Researcher: The target is a TIGR03086 family protein from Streptosporangium: MDVHSVAAMEFHELMREAAQGAVTVVEGVKPDSLGDPTPCDDWNVGALIEHLVTWAGHGSELAARKEPFDGTPYQADVAEQLERTAAAWGETGALEGTSYMAMAEMPSLVVAKLYLTELVVHGWDLARATGQEPVVSEELAAATLEAVTMTAEQGRAYGILGPEVTVPASASTLDRALAMSGRDPYPS

The starting nanobody, numbered sequentially, is: EVQLVESGGGVVQPGGSLRLSCAASGFSSSYLDSYWYRQAAGIERELIARISFNGRIKYVDSVKGRFTISRDNSENTMYLQMNSLRAEDTGLYYCAKGPGPGSPFFFLIWGQGTLVTVSS

Predicted starting complex, target first:
Amino acid sequence: MDVHSVAAMEFHELMREAAQGAVTVVEGVKPDSLGDPTPCDDWNVGALIEHLVTWAGHGSELAARKEPFDGTPYQADVAEQLERTAAAWGETGALEGTSYMAMAEMPSLVVAKLYLTELVVHGWDLARATGQEPVVSEELAAATLEAVTMTAEQGRAYGILGPEVTVPASASTLDRALAMSGRDPYPS
Amino acid sequence: EVQLVESGGGVVQPGGSLRLSCAASGFSSSYLDSYWYRQAAGIERELIARISFNGRIKYVDSVKGRFTISRDNSENTMYLQMNSLRAEDTGLYYCAKGPGPGSPFFFLIWGQGTLVTVSS
């Protein structure tokens, strides 16, 4: 599979934008909303935030440094952790060679793209659950769609990702990425 | 070395029972979701049961009420108790571990499989 980016900005800048967007959404969550449901059946708002800090934050930072991660829940200030994570992907060599998604070895660039989708797609889940509007540039949305498309068939085959949702021809690039991930961007 | 090893497969008559085990070694699996898949001849692997790291359990309809997934974190092992077995349950049974659903897509850690044959 030929995986390449034609984005106008370097990948670590996309990761920084995604991280900043996720932080903005988390900071917009009110404490009395932590028990509210999200589009992720297994997670309420509070559990989704913990998942983000643990995986898209700490696990991703470890992956940028070529380290495996066993999923042990991690607690940190969200803004500080996600800023560290984005900076780690900007370090020399972070996108080269192999790293880990959890305990599984795979190309570092693939790992980075998967963690990019974690920030953008779960940022949307959280924004949807809390009445916020995510801000995602066209470049970030396109990178997210590419990354989700890369792995969607396998995720569905393993029963982990829901079926692709149909969207109108006029759908935004972000909505297409969400739909590819099995999310309905147009619930009534 | 990261490894999952299934055991407990075998030949049973319809209506019989088997208990499958999946032992993890080389990593702590307490914070990963655990899965059982089965694969009949000529068919793709299908998910049949999941237990999340925080204990939430899900089954496919064809095994509900007959199969029970469980785990023992102190032994780094999960189990599948299979009761009221039917001929259509025949196949290779695989355990797998990874981040939960909704995570970035990931590579599951797989066992090698254990064969279950239900025949008279």

Modeller: None of these binders has been made or tested, so all structures and binding effects are predictions.

Researcher: What's the likely effect of Gly102Trp/Phe105Leu in the binder's CDR3?

Modeller: Likely no real change in predicted binding. Gly102 grazes target Trp43, His122 and Ile160, while tryptophan packs against target Cys40 and makes a backbone hydrogen bond to Arg183. Leu105 keeps the contact with target Leu114 and adds Met101, Tyr115 and Glu118. The extra contacts bring no advantage, so the starting design stays.

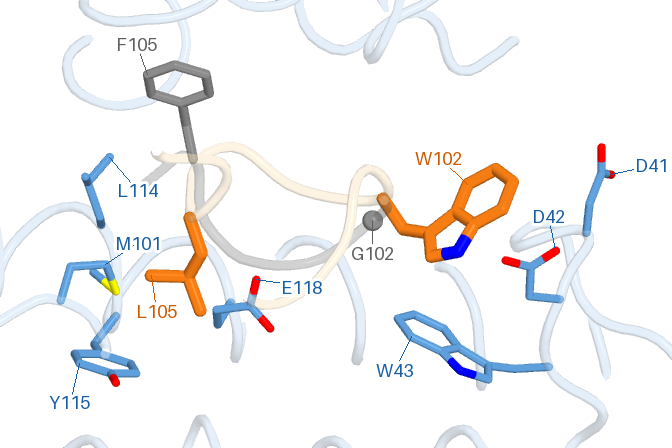
Gly102Trp/Phe105Leu, with old side chains gray, new ones orange, and target residues, including Trp43, Leu114 and Glu118, blue. Throughout, dashed lines are the polar contacts of just the one model drawn; only those that persist from model to model count as bonds in the text.

Researcher: Does Tyr31Pro/Leu108Gly improve binding to the target?

Modeller: No, it makes predicted binding worse. In CDR1, position 31 gives up target Gly71, Thr72 and Pro73, while in CDR3, position 108 loses target Tyr158. The binder shifts and sheds other contacts too. Lost packing or altered backbone flexibility may be responsible, but neither substitution can be blamed alone.

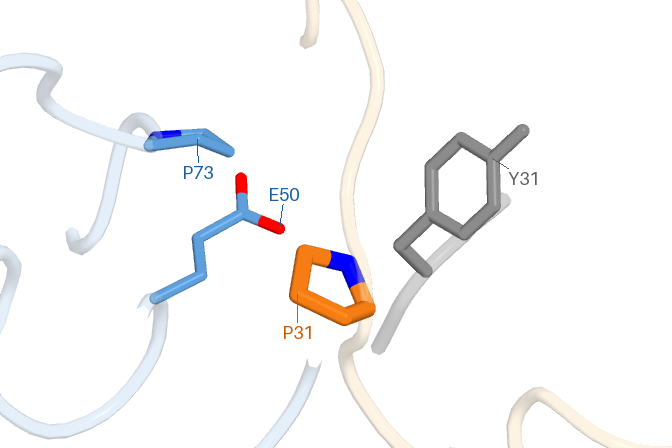
Tyr31Pro near target Glu50 and Pro73, with the old binder overlaid on the new pose.

Researcher: Is this binder improved by Tyr35Leu in CDR1?

Modeller: It appears not; predicted binding hardly changes. Tyrosine only brushes target Ile160, so there may be little to lose, and leucine finds no stable partner. Binder Arg56 also loses its packing and hydrogen bond with target Asp42. Tyr35 stays.

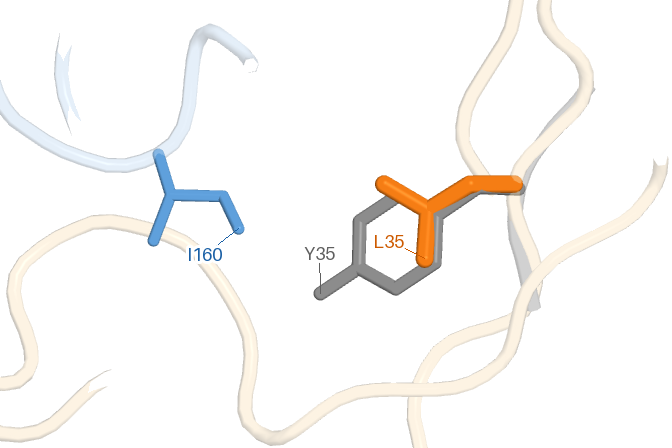
Tyr35Leu beside target Ile160.

Researcher: I'm deciding whether to order Pro101Gly/Ser103Leu. Does it bind better or worse than the running best?

Modeller: Better; predicted binding improves, and this CDR3 pair is carried forward. Ser103 skims target Trp43, His51, Glu118 and His122, whereas leucine settles against Val121 in a target helix. Position 101 makes only light contact either way. Leucine plausibly suits the nonpolar valine while glycine lets the loop adjust, though their contributions aren't separated.

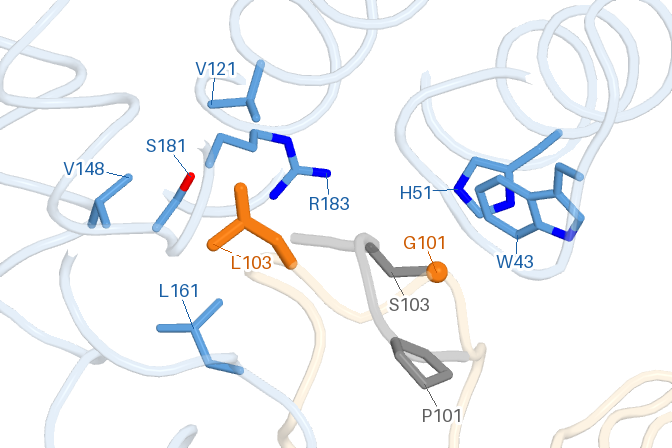
Pro101Gly/Ser103Leu near target Trp43, Val121 and Arg183, with the old binder overlaid on the new pose.

Researcher: What's the likely effect of Phe106Leu/Ile109Trp, also in CDR3?

Modeller: Binding is expected to stay about the same. Position 106 trades target Thr151, Gln154, Gly155, Tyr158 and Ile160 for Met101 and Leu114, and position 109 moves from target Met103 to Trp55. The binder repositions, seemingly exchanging one set of contacts for a comparable one. Neither substitution is kept.

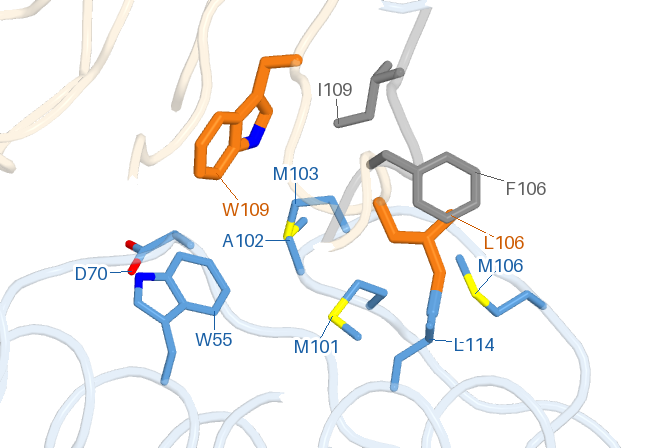
Phe106Leu/Ile109Trp with target Trp55, Met101, Met103 and Leu114.

Researcher: Does Arg56Leu/Phe107Tyr improve binding?

Modeller: No, the prediction is roughly neutral. In CDR2, Leu56 still rests against target Asp42 but cannot form arginine's salt bridge. In CDR3, position 107 leaves target Met106 and just reaches Ala104. That salt bridge looks dispensable, but the running best stands.

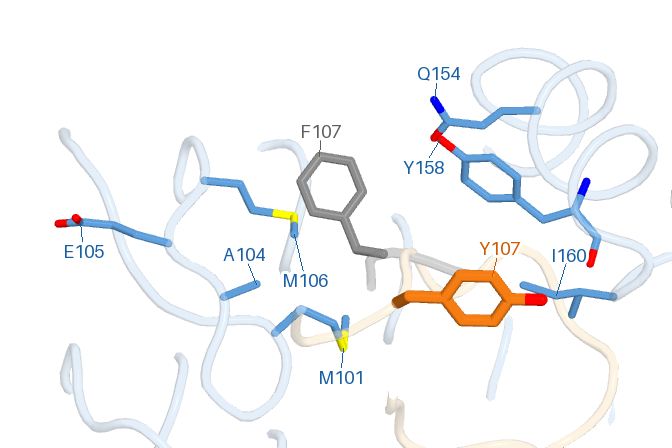
Phe107Tyr with target Ala104, Met106 and Tyr158.

Researcher: Is the binder improved by Ser28Asn in CDR1?

Modeller: It appears so; predicted binding improves, and Asn28 joins the running best. Both serine and asparagine make only glancing contact with target Asp70, so the contacts don't explain the gain.

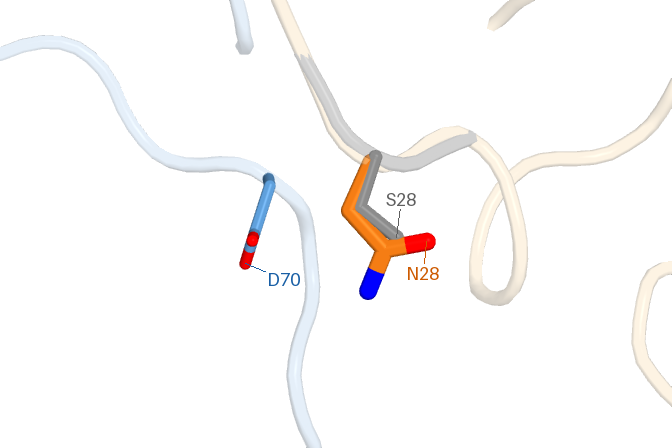
Ser28Asn beside target Asp70.

Researcher: Would Arg56Tyr/Gly102Leu bind better or worse than the running best?

Modeller: Neither, it's predicted to be about the same. Tyr56 lies against target Asp41 and Asp42 without the salt bridge. Unlike glycine, Leu102 packs against target Thr117, Glu118, Val121 and His122, adding backbone hydrogen bonds. But binder Leu103 loses Val121 and His122, so one leucine may simply displace the other. The pair is dropped.

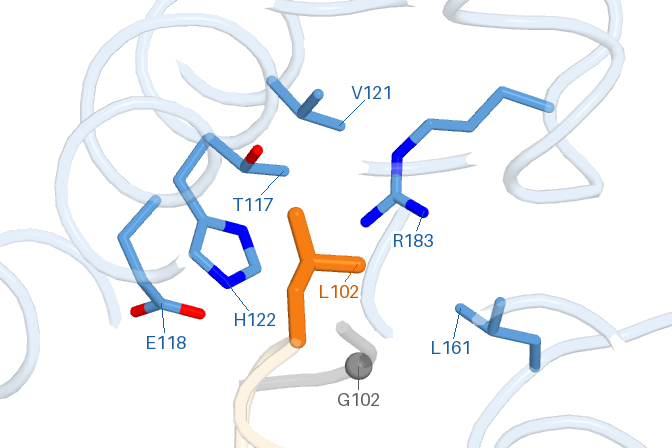
Gly102Leu near target Glu118, Val121 and His122, with the old binder overlaid on the new pose.

Researcher: What's the likely effect of Asn54Gln in CDR2?

Modeller: Likely no real change in computed binding. Asparagine grazes target Asp42 and Trp43, and the longer amide grazes only Trp43, which suggests a peripheral position. Asn54 stays.

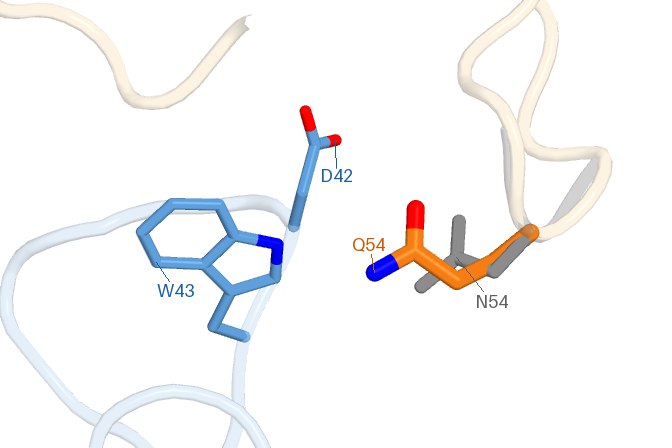
Asn54Gln beside target Asp42 and Trp43.

Researcher: Does Gly102Arg/Phe106Met improve binding?

Modeller: No, modelled binding worsens. Both original residues touch the target only lightly in the running best. Arg102 gains packing with target Cys40, a salt bridge to Asp41 and a backbone hydrogen bond to Arg183, while Met106 meets target Thr151. These contacts don't account for the loss, and this round doesn't isolate either substitution.

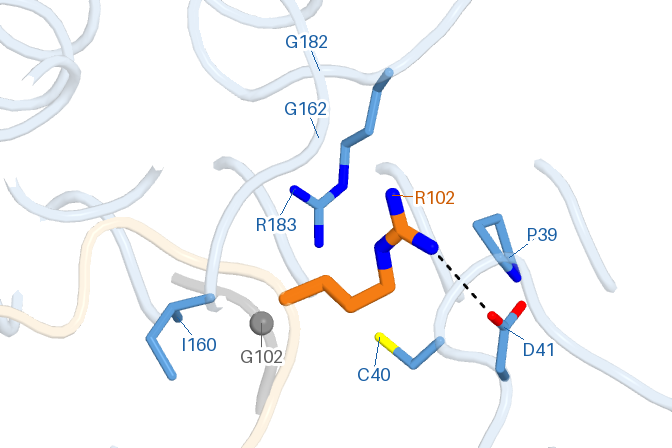
Gly102Arg with target Cys40, Asp41 and Arg183.

Researcher: Is the binder improved by Gly101Glu/Leu108Asp?

Modeller: It appears not; the prediction barely moves. Glu101 brings a negative charge near target Asp42, perhaps offsetting a new backbone hydrogen bond from binder Gly102 to target Arg183. Leu108 has no lasting contact to lose at this stage, and aspartate merely brushes target Ala104. Neither is kept.

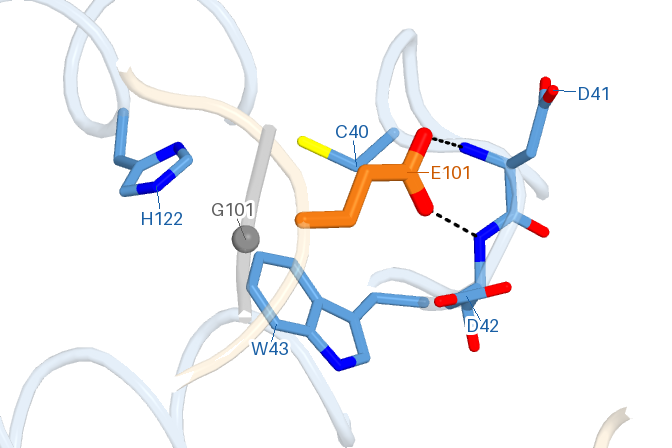
Gly101Glu near target Asp41, Asp42 and Trp43.

Researcher: If I order Asp33Ser, should I expect better or worse binding than the running best?

Modeller: Worse; predicted binding drops. This CDR1 aspartate sits near target Asp42, and serine removes that like-charge pairing without making a steady contact of its own. Relieving repulsion would ordinarily help, so the contacts leave the loss unexplained.

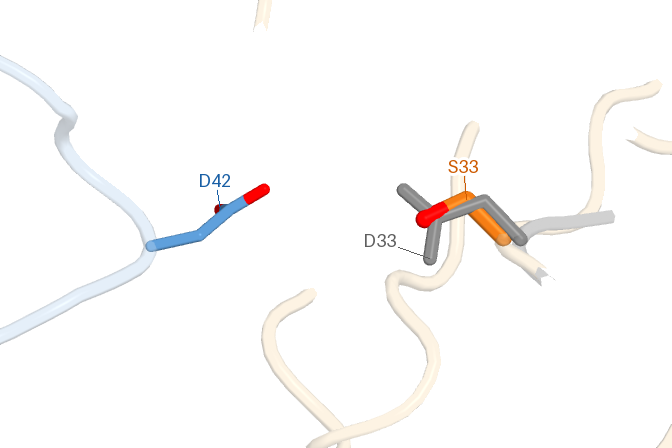
Asp33Ser beside target Asp42.

Researcher: What's the likely effect of Tyr31Gly?

Modeller: Little change is predicted. The ring's packing against target Gly71, Thr72 and Pro73 gives way to faint contacts, and binder Arg56 loses its salt bridge. Binder Phe53 picks up target Trp43 and Ala47, which may compensate. Tyr31 stays, though it seems replaceable.

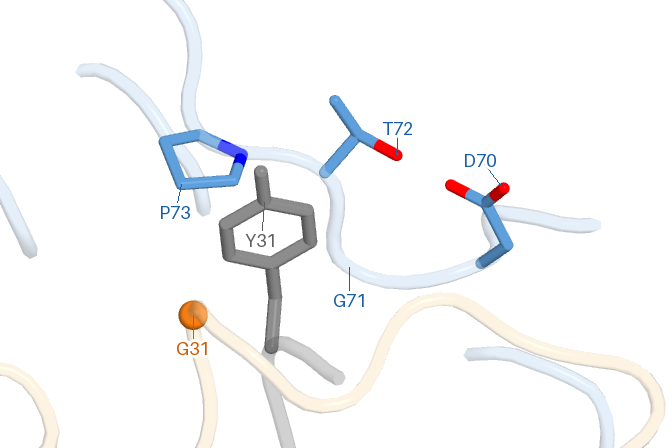
Tyr31Gly with target Gly71, Thr72 and Pro73.

Researcher: Does Ser52Tyr/Pro99Ile improve binding?

Modeller: No, it's predicted to make binding worse. In CDR2, tyrosine presses on target Asp42, which serine only grazes, and binder Arg50 loses its salt bridge there. In CDR3, Ile99 keeps target Trp55 and adds Met101 and Ala102. Losing either the bridge or proline's rigidity could outweigh the added packing.

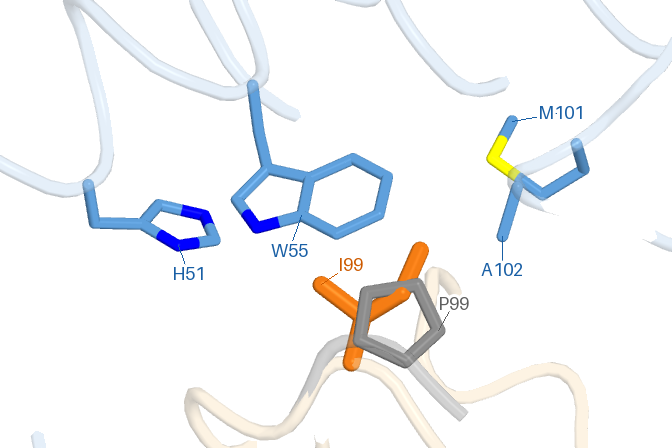
Pro99Ile with target His51, Trp55, Met101 and Ala102.

Researcher: Is the binder improved by Pro99Phe alone?

Modeller: It appears not; predicted binding worsens. Phenylalanine keeps target Trp55 and adds His51, but binder Phe27, Leu32 and Leu47 lose target Met103, Trp55 and Gly159, respectively. New backbone hydrogen bonds to target Arg183 don't rescue it. Together with the previous round, this suggests that compact, rigid proline fits best beside Trp55.

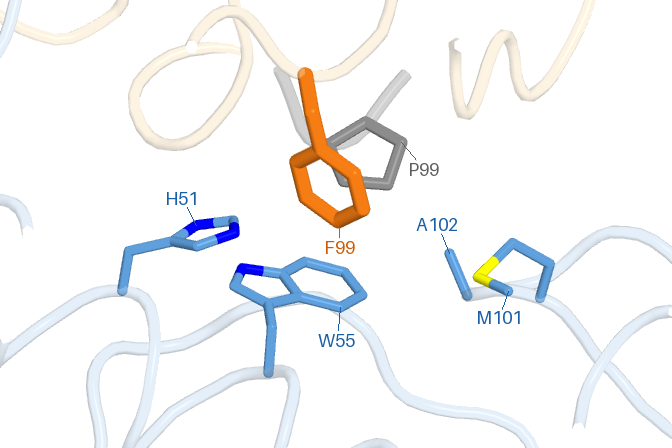
Pro99Phe with target His51 and Trp55.

Researcher: Would Pro104Asn/Phe105Pro bind better or worse than the running best?

Modeller: Better; predicted binding improves, and both are kept. Pro104 lies against target Thr151 and Leu161, whereas asparagine makes only light contacts. Position 105 leaves target Met101 and Glu118 to sit against Thr151, Gln154, Gly155 and Ile160. Moving the proline along may reshape CDR3 to fit this surface, but the credit belongs to the pair.

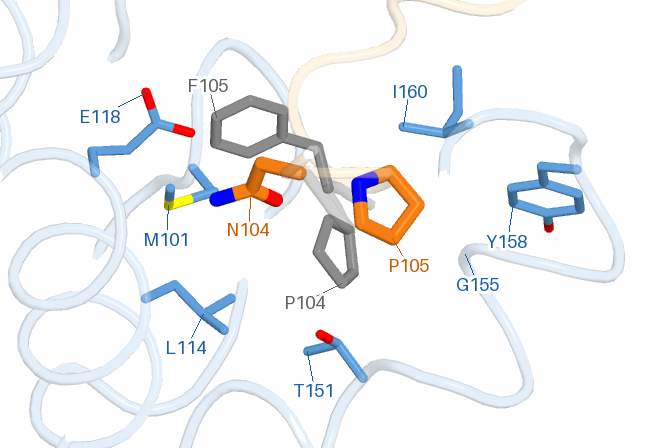
Pro104Asn/Phe105Pro with target Met101, Glu118, Thr151 and Ile160.

Researcher: Which design is best overall?

Modeller: The one carrying Ser28Asn/Pro101Gly/Ser103Leu/Pro104Asn/Phe105Pro. It is predicted to bind far better than the start, with a confidently modelled interface: EVQLVESGGGVVQPGGSLRLSCAASGFNSSYLDSYWYRQAAGIERELIARISFNGRIKYVDSVKGRFTISRDNSENTMYLQMNSLRAEDTGLYYCAKGPGGGLNPFFLIWGQGTLVTVSS

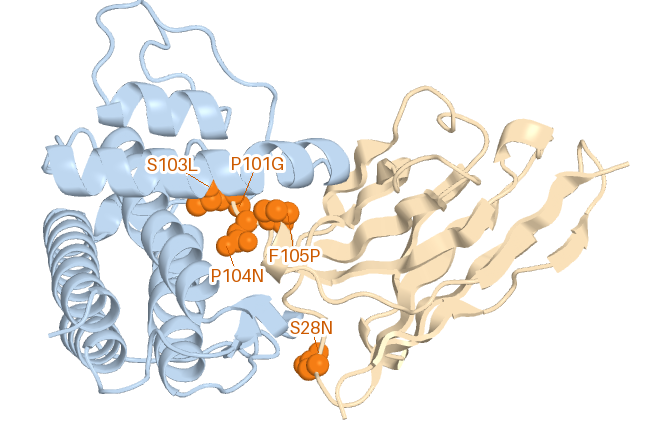
The final complex, with the target pale blue, the binder pale orange and side chains that differ from the start as orange spheres.

Researcher: What does this target want from a binder?

Modeller: The predictions favor a largely hydrophobic CDR3 shaped by prolines and glycines. Pro99 meets target His51 and Trp55, the backbones of Gly101 and Gly102 hydrogen-bond to target Arg183, Leu103 covers target Val121, and Pro105 lies against target Thr151 and Ile160. Aromatic Phe106 and Phe107 share target Met101. From the framework, Tyr37 and Trp110 contact target Tyr158.

They also favor keeping Asn28 and Asp33 in CDR1, for unclear reasons. Basic CDR2 residues face the target's acidic loop, with Arg50 and Arg56 pairing with target Asp42 and Lys58 with target Asp41, though Arg56 appears replaceable.

They disfavor larger residues at binder position 99, serine at 33, and the pairs Tyr31Pro/Leu108Gly, Gly102Arg/Phe106Met and Ser52Tyr/Pro99Ile. Variants with bulk at 102 add contacts without improving predicted binding, which suggests that the fit of the whole loop matters more than extra contacts.